Designing a nanobody against ISG15

The target is ISG15 ubiquitin like modifier from Clupeocephala: MVSLLVTEPPPAPTQVFLRNEKGQLSTYDIKLDETVSNFKNRVEKREGVPASQQRLIHQGREMQGGKLEDYNVRNHSTIDLTLRLRGG

The starting nanobody, numbered sequentially along its chain, is: EVKLVESGGGLVQPGGSLRLSCAASGSISSFLLMGWYRQTPGKQRDLVADITDSGSTGYGDSVKGRFTISRDNTKNTVYLQMNSLKPEDTAVYYCYGLTRSGREYWGQGTQVTVSS

Backbone model:
Amino acid sequence: MVSLLVTEPPPAPTQVFLRNEKGQLSTYDIKLDETVSNFKNRVEKREGVPASQQRLIHQGREMQGGKLEDYNVRNHSTIDLTLRLRGG
Amino acid sequence: EVKLVESGGGLVQPGGSLRLSCAASGSISSFLLMGWYRQTPGKQRDLVADITDSGSTGYGDSVKGRFTISRDNTKNTVYLQMNSLKPEDTAVYYCYGLTRSGREYWGQGTQVTVSS
């Protein structure tokens, strides 16, 4: 069984960087069709920030729904994480 | 102080090739991401290509298949092999670096001119 060309490596995952309020970057492997909601859940598990308190910003747009690709997220994009301010 | 120093720019005919290099000078630990942006007068800098310290690459749409980025982590050096050059590739090419602490570094730029 010869598999030289049929064993090309799987497509590399798309990677993005999450920048917290301290400026520190964390790398996340994502799929571009991944929902913003799912991504926020993954951030909660890793960073400890409840998804409801996350404000994710890319290219001046807050990511509130839909898919990551809807916000022009690409390989090696930086997504900024800030906390939502709570009213009283 | 850390500086990014580009080399390899110049004048080339359409269809030709150039290889850009960018080395970090000074005392540095490492870059999470290194890459190349380019700028023509009156326009914003556009991503050309970038590469992480683990080898994950990204390319701008207009250069896919023609340009190849690579990196030597032991020398903190990034390279851009530019093949099948077009007049539209004429620009100042800037080296870019991003550390895990979020610090960004830019080179001074090197001119690439593709002229028939």
């Amino acid at each position: 069984m010869v598999s030289l060309l049929v064993t090309e490596p799987p497509p590399a995952p798309t990677q993005v960087f999450l920048r917290n309020e301290k400026g520190q970057l964390s790398t996340y492997d994502i799929k571009l069709d991944e929902t913003v909601s799912n991504f926020k859940n993954r951030v909660e598990k890793r960073e400890g920030v409840p998804a409801s308190q996350q404000r994710l910003i890319h290219q001046g747009r807050e990511m509130q729904g839909g898919k990551l690709e809807d916000y022009n997220v690409r390989n090696h994009s930086t997504i900024d994480l800030t906390l939502r301010l709570r009213g009283g | 102080e850390v500086k990014l120093v580009e080399s390899g720019g110049g004048l080339v005919q359409p269809g030709g090739s150039l290889r850009l290099s960018c080395a970090a000078s000074g005392s540095i630990s490492s870059f999470l991401l290194m890459g190349w942006y380019r700028q023509t007068p009156g326009k914003q800098r556009d991503l050309v290509a970038d590469i992480t310290d683990s080898g994950s690459t990204g390319y701008g749409d207009s250069v896919k298949g023609r340009f190849t980025i690579s990196r030597d982590n032991t020398k903190n050096t990034v390279y851009l092999q530019m093949n099948s050059l077009k007049p539209e590739d004429t620009a100042v090419y800037y080296c870019y670096g991003l550390t895990r602490s979020g610090r960004e570094y830019w080179g001074q730029g090197t001119q690439v001119t593709v002229s028939s």

All structures and binding outcomes here are computed predictions, with no affinity measurements behind them.

What happens when the starting nanobody, our first template, receives Leu33Tyr+Leu98Tyr? The mutant is predicted to bind much more weakly. Leu33 in CDR1 packs against the target's Phe17 and His76, and Leu98 in CDR3 against its Phe17 and Leu25. The mutant cannot be placed reliably, perhaps because bulkier, more polar rings fit poorly around Phe17.

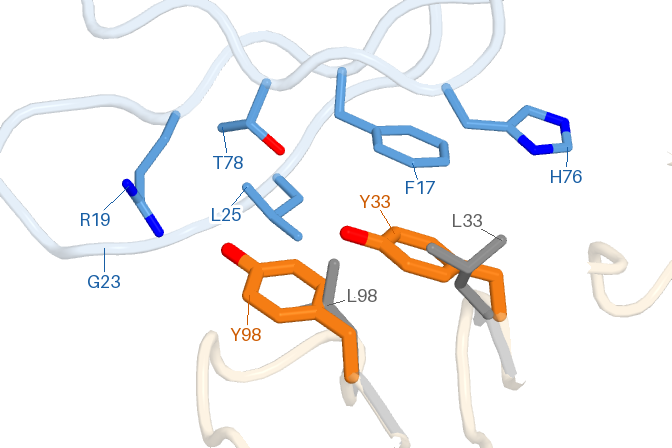
Leu33Tyr+Leu98Tyr overlaid on the template's pose near target Phe17, Leu25 and His76, with old side chains gray, new ones orange and target residues blue. Only one of the repeated predictions is pictured each time, with dashes for its possible hydrogen bonds; only those that persist from model to model count as bonds in the text.

How does Leu32Gly+Ser101Gly fare? The modelled interaction gets far weaker, with no dependable pose. Leu32 in CDR1 rests on the target's Phe17 and Leu25, while Ser101 in CDR3 only grazes its Gly23. Glycine removes Leu32's hydrophobic surface and may also loosen both loops.

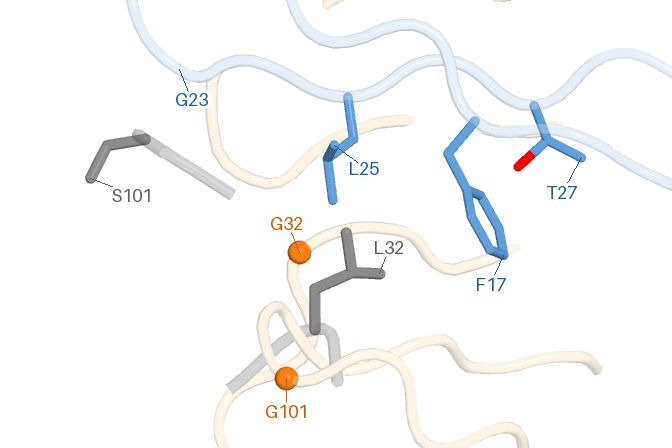
Leu32Gly+Ser101Gly beside target Phe17, Gly23 and Leu25.

What about Asp50Met+Gly102Ala? This pair is predicted to be strongly deleterious, and the binding mode becomes uncertain. Asp50 in CDR2 packs against and hydrogen-bonds to the target's His76, a polar role that methionine is poorly equipped to fill. Gly102 in CDR3 only brushes the target's Gly23 and Leu25, so the change at 50 is the likelier cause.

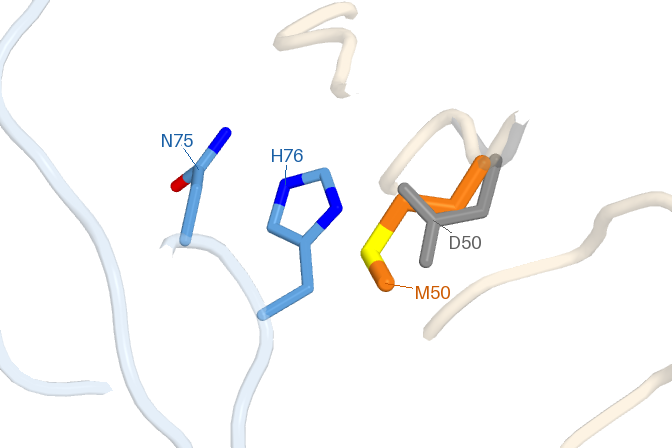
Asp50Met overlaid on the template's pose near target Asn75 and His76.

What does Ile28Val+Gly102Val do? It is predicted to weaken binding, and no reliable pose emerges. Ile28 in CDR1 has no lasting contact with the target. A branched valine at 102 may crowd the target's Gly23 and Leu25, though an indirect effect of shortening Ile28 is also possible.

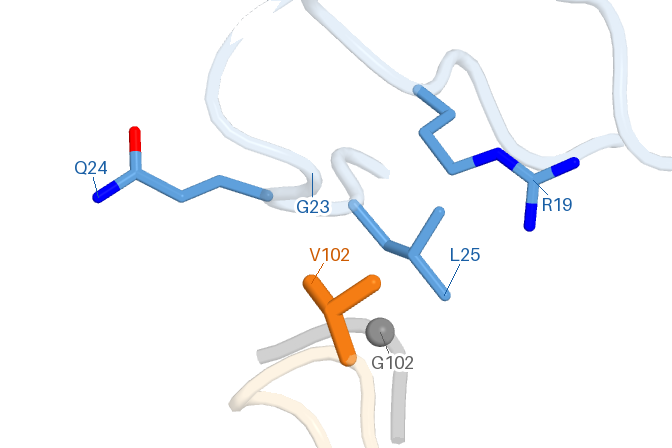
Gly102Val overlaid on the template's pose near target Gly23 and Leu25.

Where does Gly58Ile+Leu98Val lead? The mutant is expected to be a weaker binder, and its placement is unclear. Gly58 in CDR2 lightly touches the target's Asn75 and His76, where isoleucine adds bulk. Valine at 98 is shorter than leucine and may not span the target's Phe17 and Leu25.

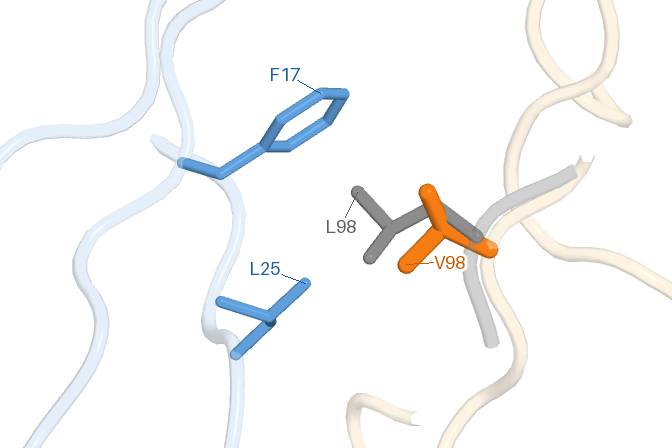
Leu98Val overlaid on the template's pose near target Phe17 and Leu25.

How does the template respond to Asp50Gly+Arg100Leu? It is predicted to bind far more weakly, without a settled pose. Glycine removes the carboxylate that partners the target's His76. Arg100 in CDR3 makes a backbone-to-backbone hydrogen bond with the target's Leu25, which leucine could in principle keep, so the loss of Asp50 is the simpler explanation.

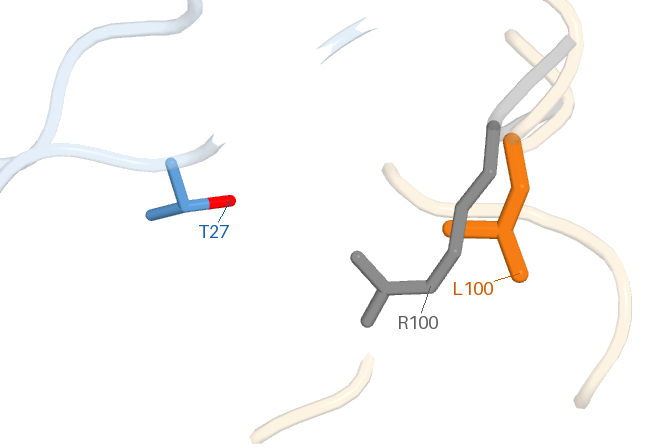
Arg100Leu overlaid on the template's pose near target Thr27.

What comes of Leu32Met+Gly102Trp? The modelled interaction gets much weaker, and the mutant finds no convincing position. Methionine keeps position 32 hydrophobic but changes its shape against the target's Phe17 and Leu25. Tryptophan puts the largest side chain where there was none, and may not fit beside the target's Gly23.

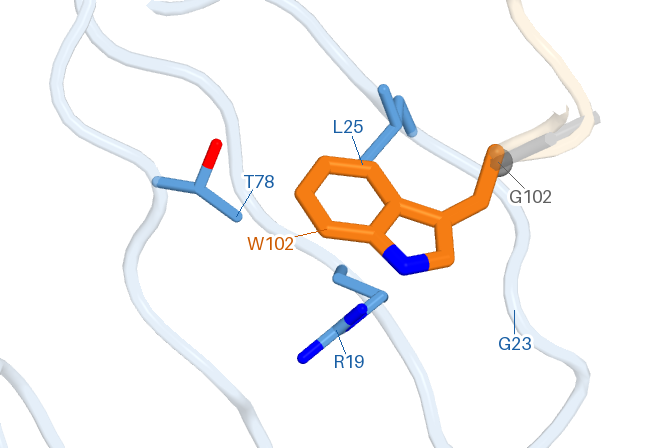
Gly102Trp beside target Arg19, Gly23 and Leu25.

And Leu32Gly+Gly102His? This too is predicted to be strongly deleterious, leaving the pose in doubt. Leu32's packing surface is removed again, while a polar ring arrives near the target's hydrophobic Leu25. Either could be responsible.

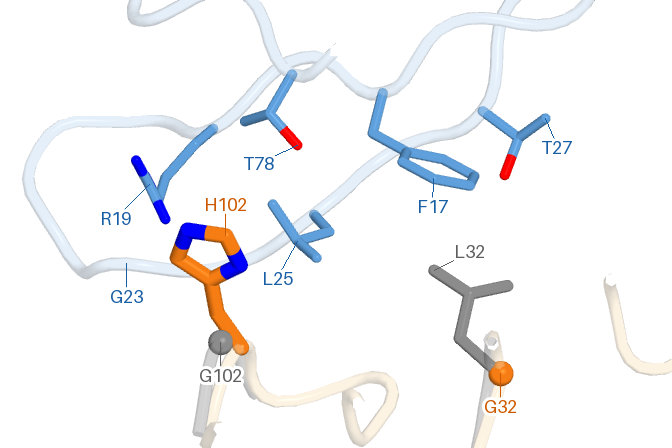
Leu32Gly+Gly102His overlaid on the template's pose near target Phe17, Gly23 and Leu25.

What is the effect of Leu33Tyr+Arg100Gln? The mutant is predicted to bind more weakly and has no trustworthy pose. Glutamine removes a charge at 100 but retains the backbone groups that pair with the target's Leu25. Both mutants carrying Tyr33 lose ground, suggesting that leucine better suits the space by the target's Phe17 and His76.

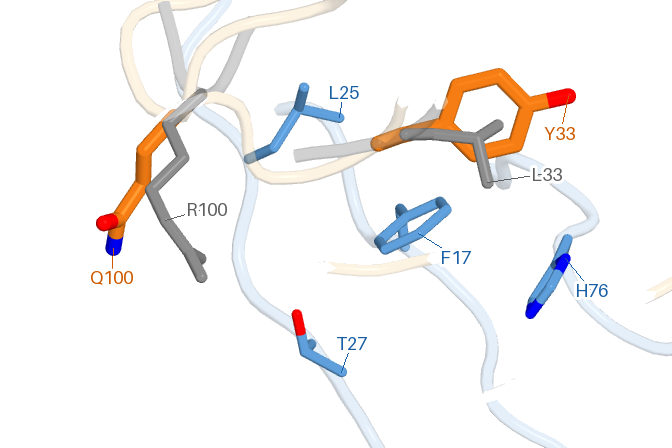
Leu33Tyr+Arg100Gln beside target Phe17, Leu25 and His76.

How does Gly55Arg+Gly102Ala fare? It is predicted to bind much more tightly and becomes the template. Where Gly102 only brushed the target, Ala102 packs against its Leu25, plausibly because a methyl group fills a small gap. Position 55 in CDR2 makes no steady contact before or after, yet its neighbours gain hydrogen bonds: Thr52 and Ser54 to the target's Gln15, and Ser56 to the backbone of its Pro13. Replacing a flexible glycine may settle this loop, but the two mutations cannot be credited separately.

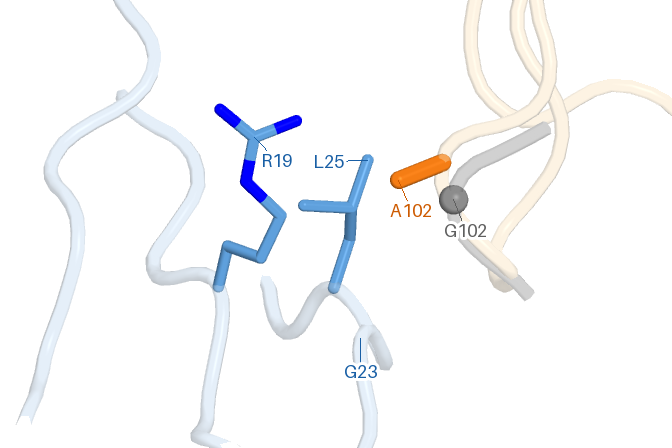
Gly102Ala beside target Arg19, Gly23 and Leu25.

What does Ser30Arg+Ala102Val do to the new template? It is predicted to weaken binding greatly, and the pose is no longer well defined. Ser30 in CDR1 has no stable target contact, whereas Ala102 sits against the target's Leu25. Valine has now appeared at 102 in two weaker mutants, which suggests there is little room beyond a methyl group.

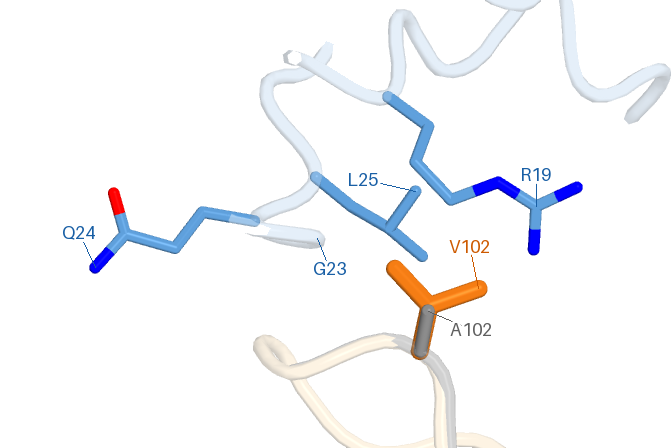
Ala102Val overlaid on the template's pose near target Gly23 and Leu25.

What about Gly58Arg+Leu98Ile? The mutant is expected to be a far weaker binder, with an uncertain placement. Arginine brings bulk and charge close to the target's Asn75 and His76. Isoleucine is as large as leucine but branches nearer the backbone, which could spoil the fit of position 98 against the target's Phe17.

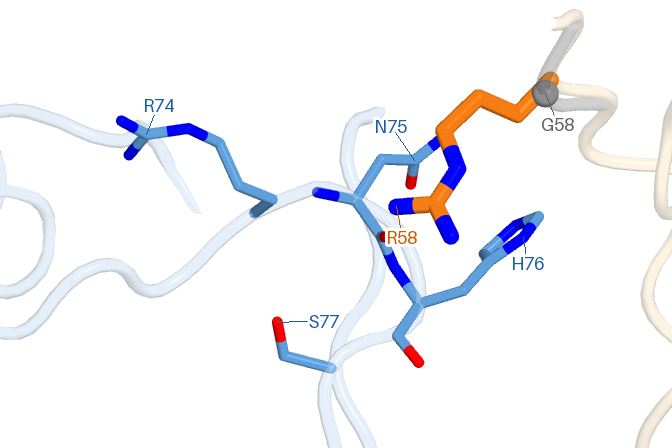
Gly58Arg overlaid on the template's pose near target Arg74, Asn75 and His76.

Where does Leu32Thr+Thr52Met lead? The modelled interaction gets far weaker, and no clear binding mode remains. Thr52 in CDR2 hydrogen-bonds to the target's Gln15 and packs against its Phe17 and His76; methionine lacks the hydroxyl for that bond. At 32, threonine offers the target's Phe17 and Leu25 a smaller, more polar partner.

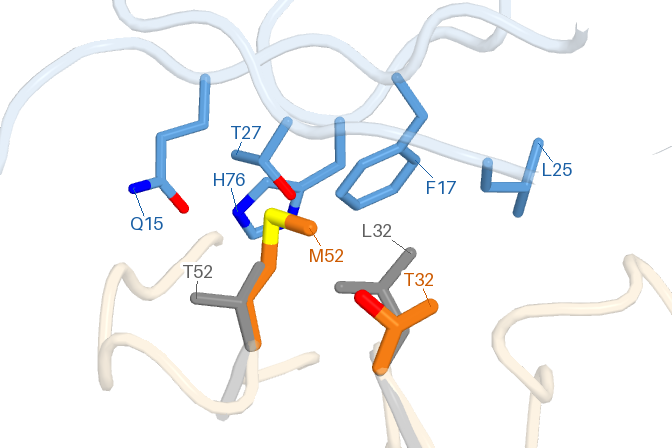
Leu32Thr+Thr52Met overlaid on the template's pose near target Gln15, Phe17, Leu25 and His76.

What happens with Asp50Thr+Ser56Tyr? The pair is predicted to be highly deleterious, with no reliable pose. Ser56 in CDR2 packs on the target's Gln15 and hydrogen-bonds to its His76 and Pro13 backbone. Tyrosine holds its hydroxyl much farther out, probably beyond those partners, while threonine at 50 removes the carboxylate beside His76.

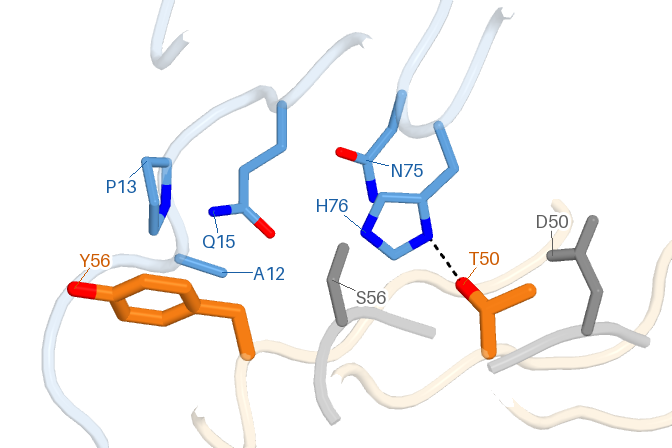
Asp50Thr+Ser56Tyr beside target Pro13, Gln15 and His76.

How does the template take Thr52Gln+Ala102Leu? It is predicted to bind much more weakly and cannot be positioned with confidence. Glutamine can form hydrogen bonds but may be too long for Thr52's place among the target's Gln15, Phe17 and His76. Leucine again enlarges position 102 next to the target's Leu25.

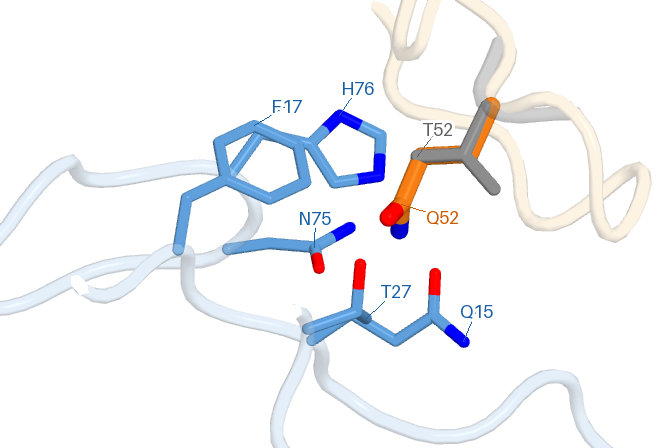
Thr52Gln overlaid on the template's pose near target Gln15, Phe17 and His76.

What comes of Thr52Ser+Leu98Ile? These mutations are predicted to weaken binding sharply. Ser52 keeps the hydrogen bond to the target's Gln15 but, lacking threonine's methyl, no longer packs on its Phe17 and His76. Ile98 holds on to the target's Leu25 but loses Phe17. Both changes withdraw contact from the same aromatic ring, suggesting that covering it matters.

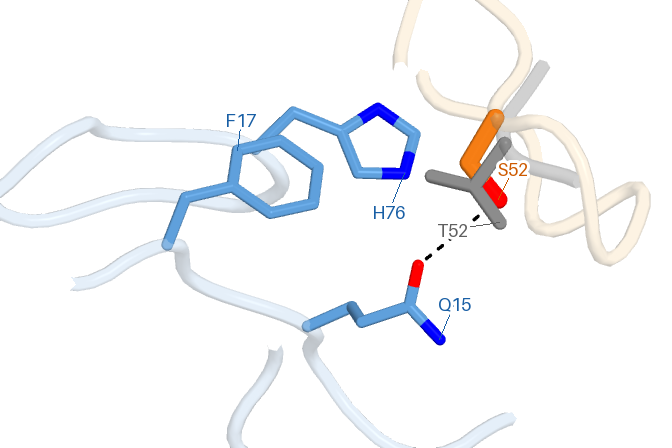
Thr52Ser beside target Gln15, Phe17 and His76.

What is the effect of Ser30Arg+Ile51Lys? The mutant is expected to be a stronger binder and becomes the template. Position 30 still has no steady target contact, and Lys51 in CDR2, like the isoleucine before it, only grazes the target's His76. Nearby, Ser56 gains packing against the target's Pro13 and His76. The mutated residues' own contacts do not explain the gain, which may be indirect. The result also points to Val102, more than Arg30, as the problem when those two were paired.

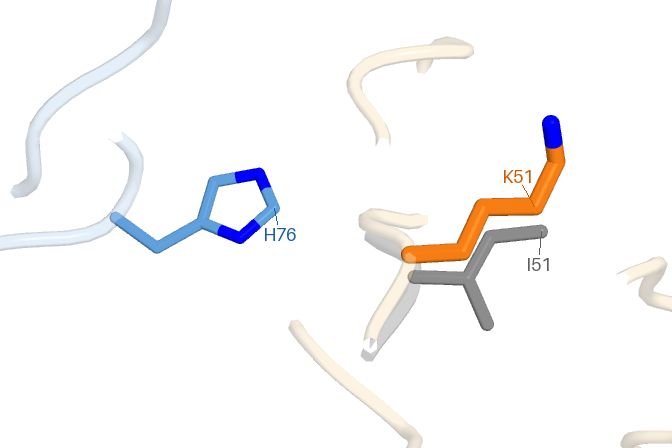
Ile51Lys beside target His76.

The best design overall carries Ser30Arg+Ile51Lys+Gly55Arg+Gly102Ala and is predicted to bind much more tightly than the starting nanobody. In its confidently modelled interface, Arg55 also hydrogen-bonds to the backbone of the target's Pro10, and Ser56 to the target's Asn75.

Its sequence is: EVKLVESGGGLVQPGGSLRLSCAASGSISRFLLMGWYRQTPGKQRDLVADKTDSRSTGYGDSVKGRFTISRDNTKNTVYLQMNSLKPEDTAVYYCYGLTRSAREYWGQGTQVTVSS

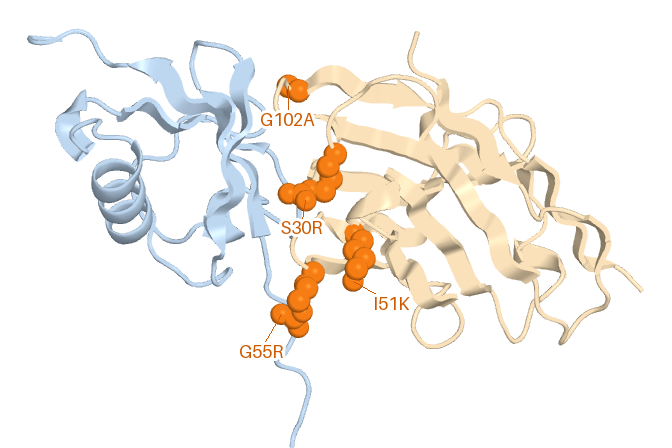
The final complex, with the target pale blue, the nanobody pale orange and the side chains that differ from the start as orange spheres.

What, then, does this target want from a binder? The predictions favor closely fitted hydrophobic cover for its strand residues Phe17 and Leu25, supplied by leucines at binder positions 32, 33 and 98 and a small alanine at 102. Binder position 100 adds a backbone hydrogen bond to Leu25.

Around the target's Pro13, Gln15, Asn75 and His76, the predictions favor short polar side chains in CDR2: Asp50 for His76, Thr52 with both its hydroxyl and its methyl, and serines at 54 and 56, supported by the Thr57 backbone bond to Asn75. Long, positively charged side chains are accommodated at the binder's peripheral positions 30, 51 and 55.

The changes to avoid, bearing in mind that each was tried only as part of a pair, are replacing the three leucines, Asp50, Thr52 or Arg100, adding bulk at 56 or 58, and going larger than alanine at 102.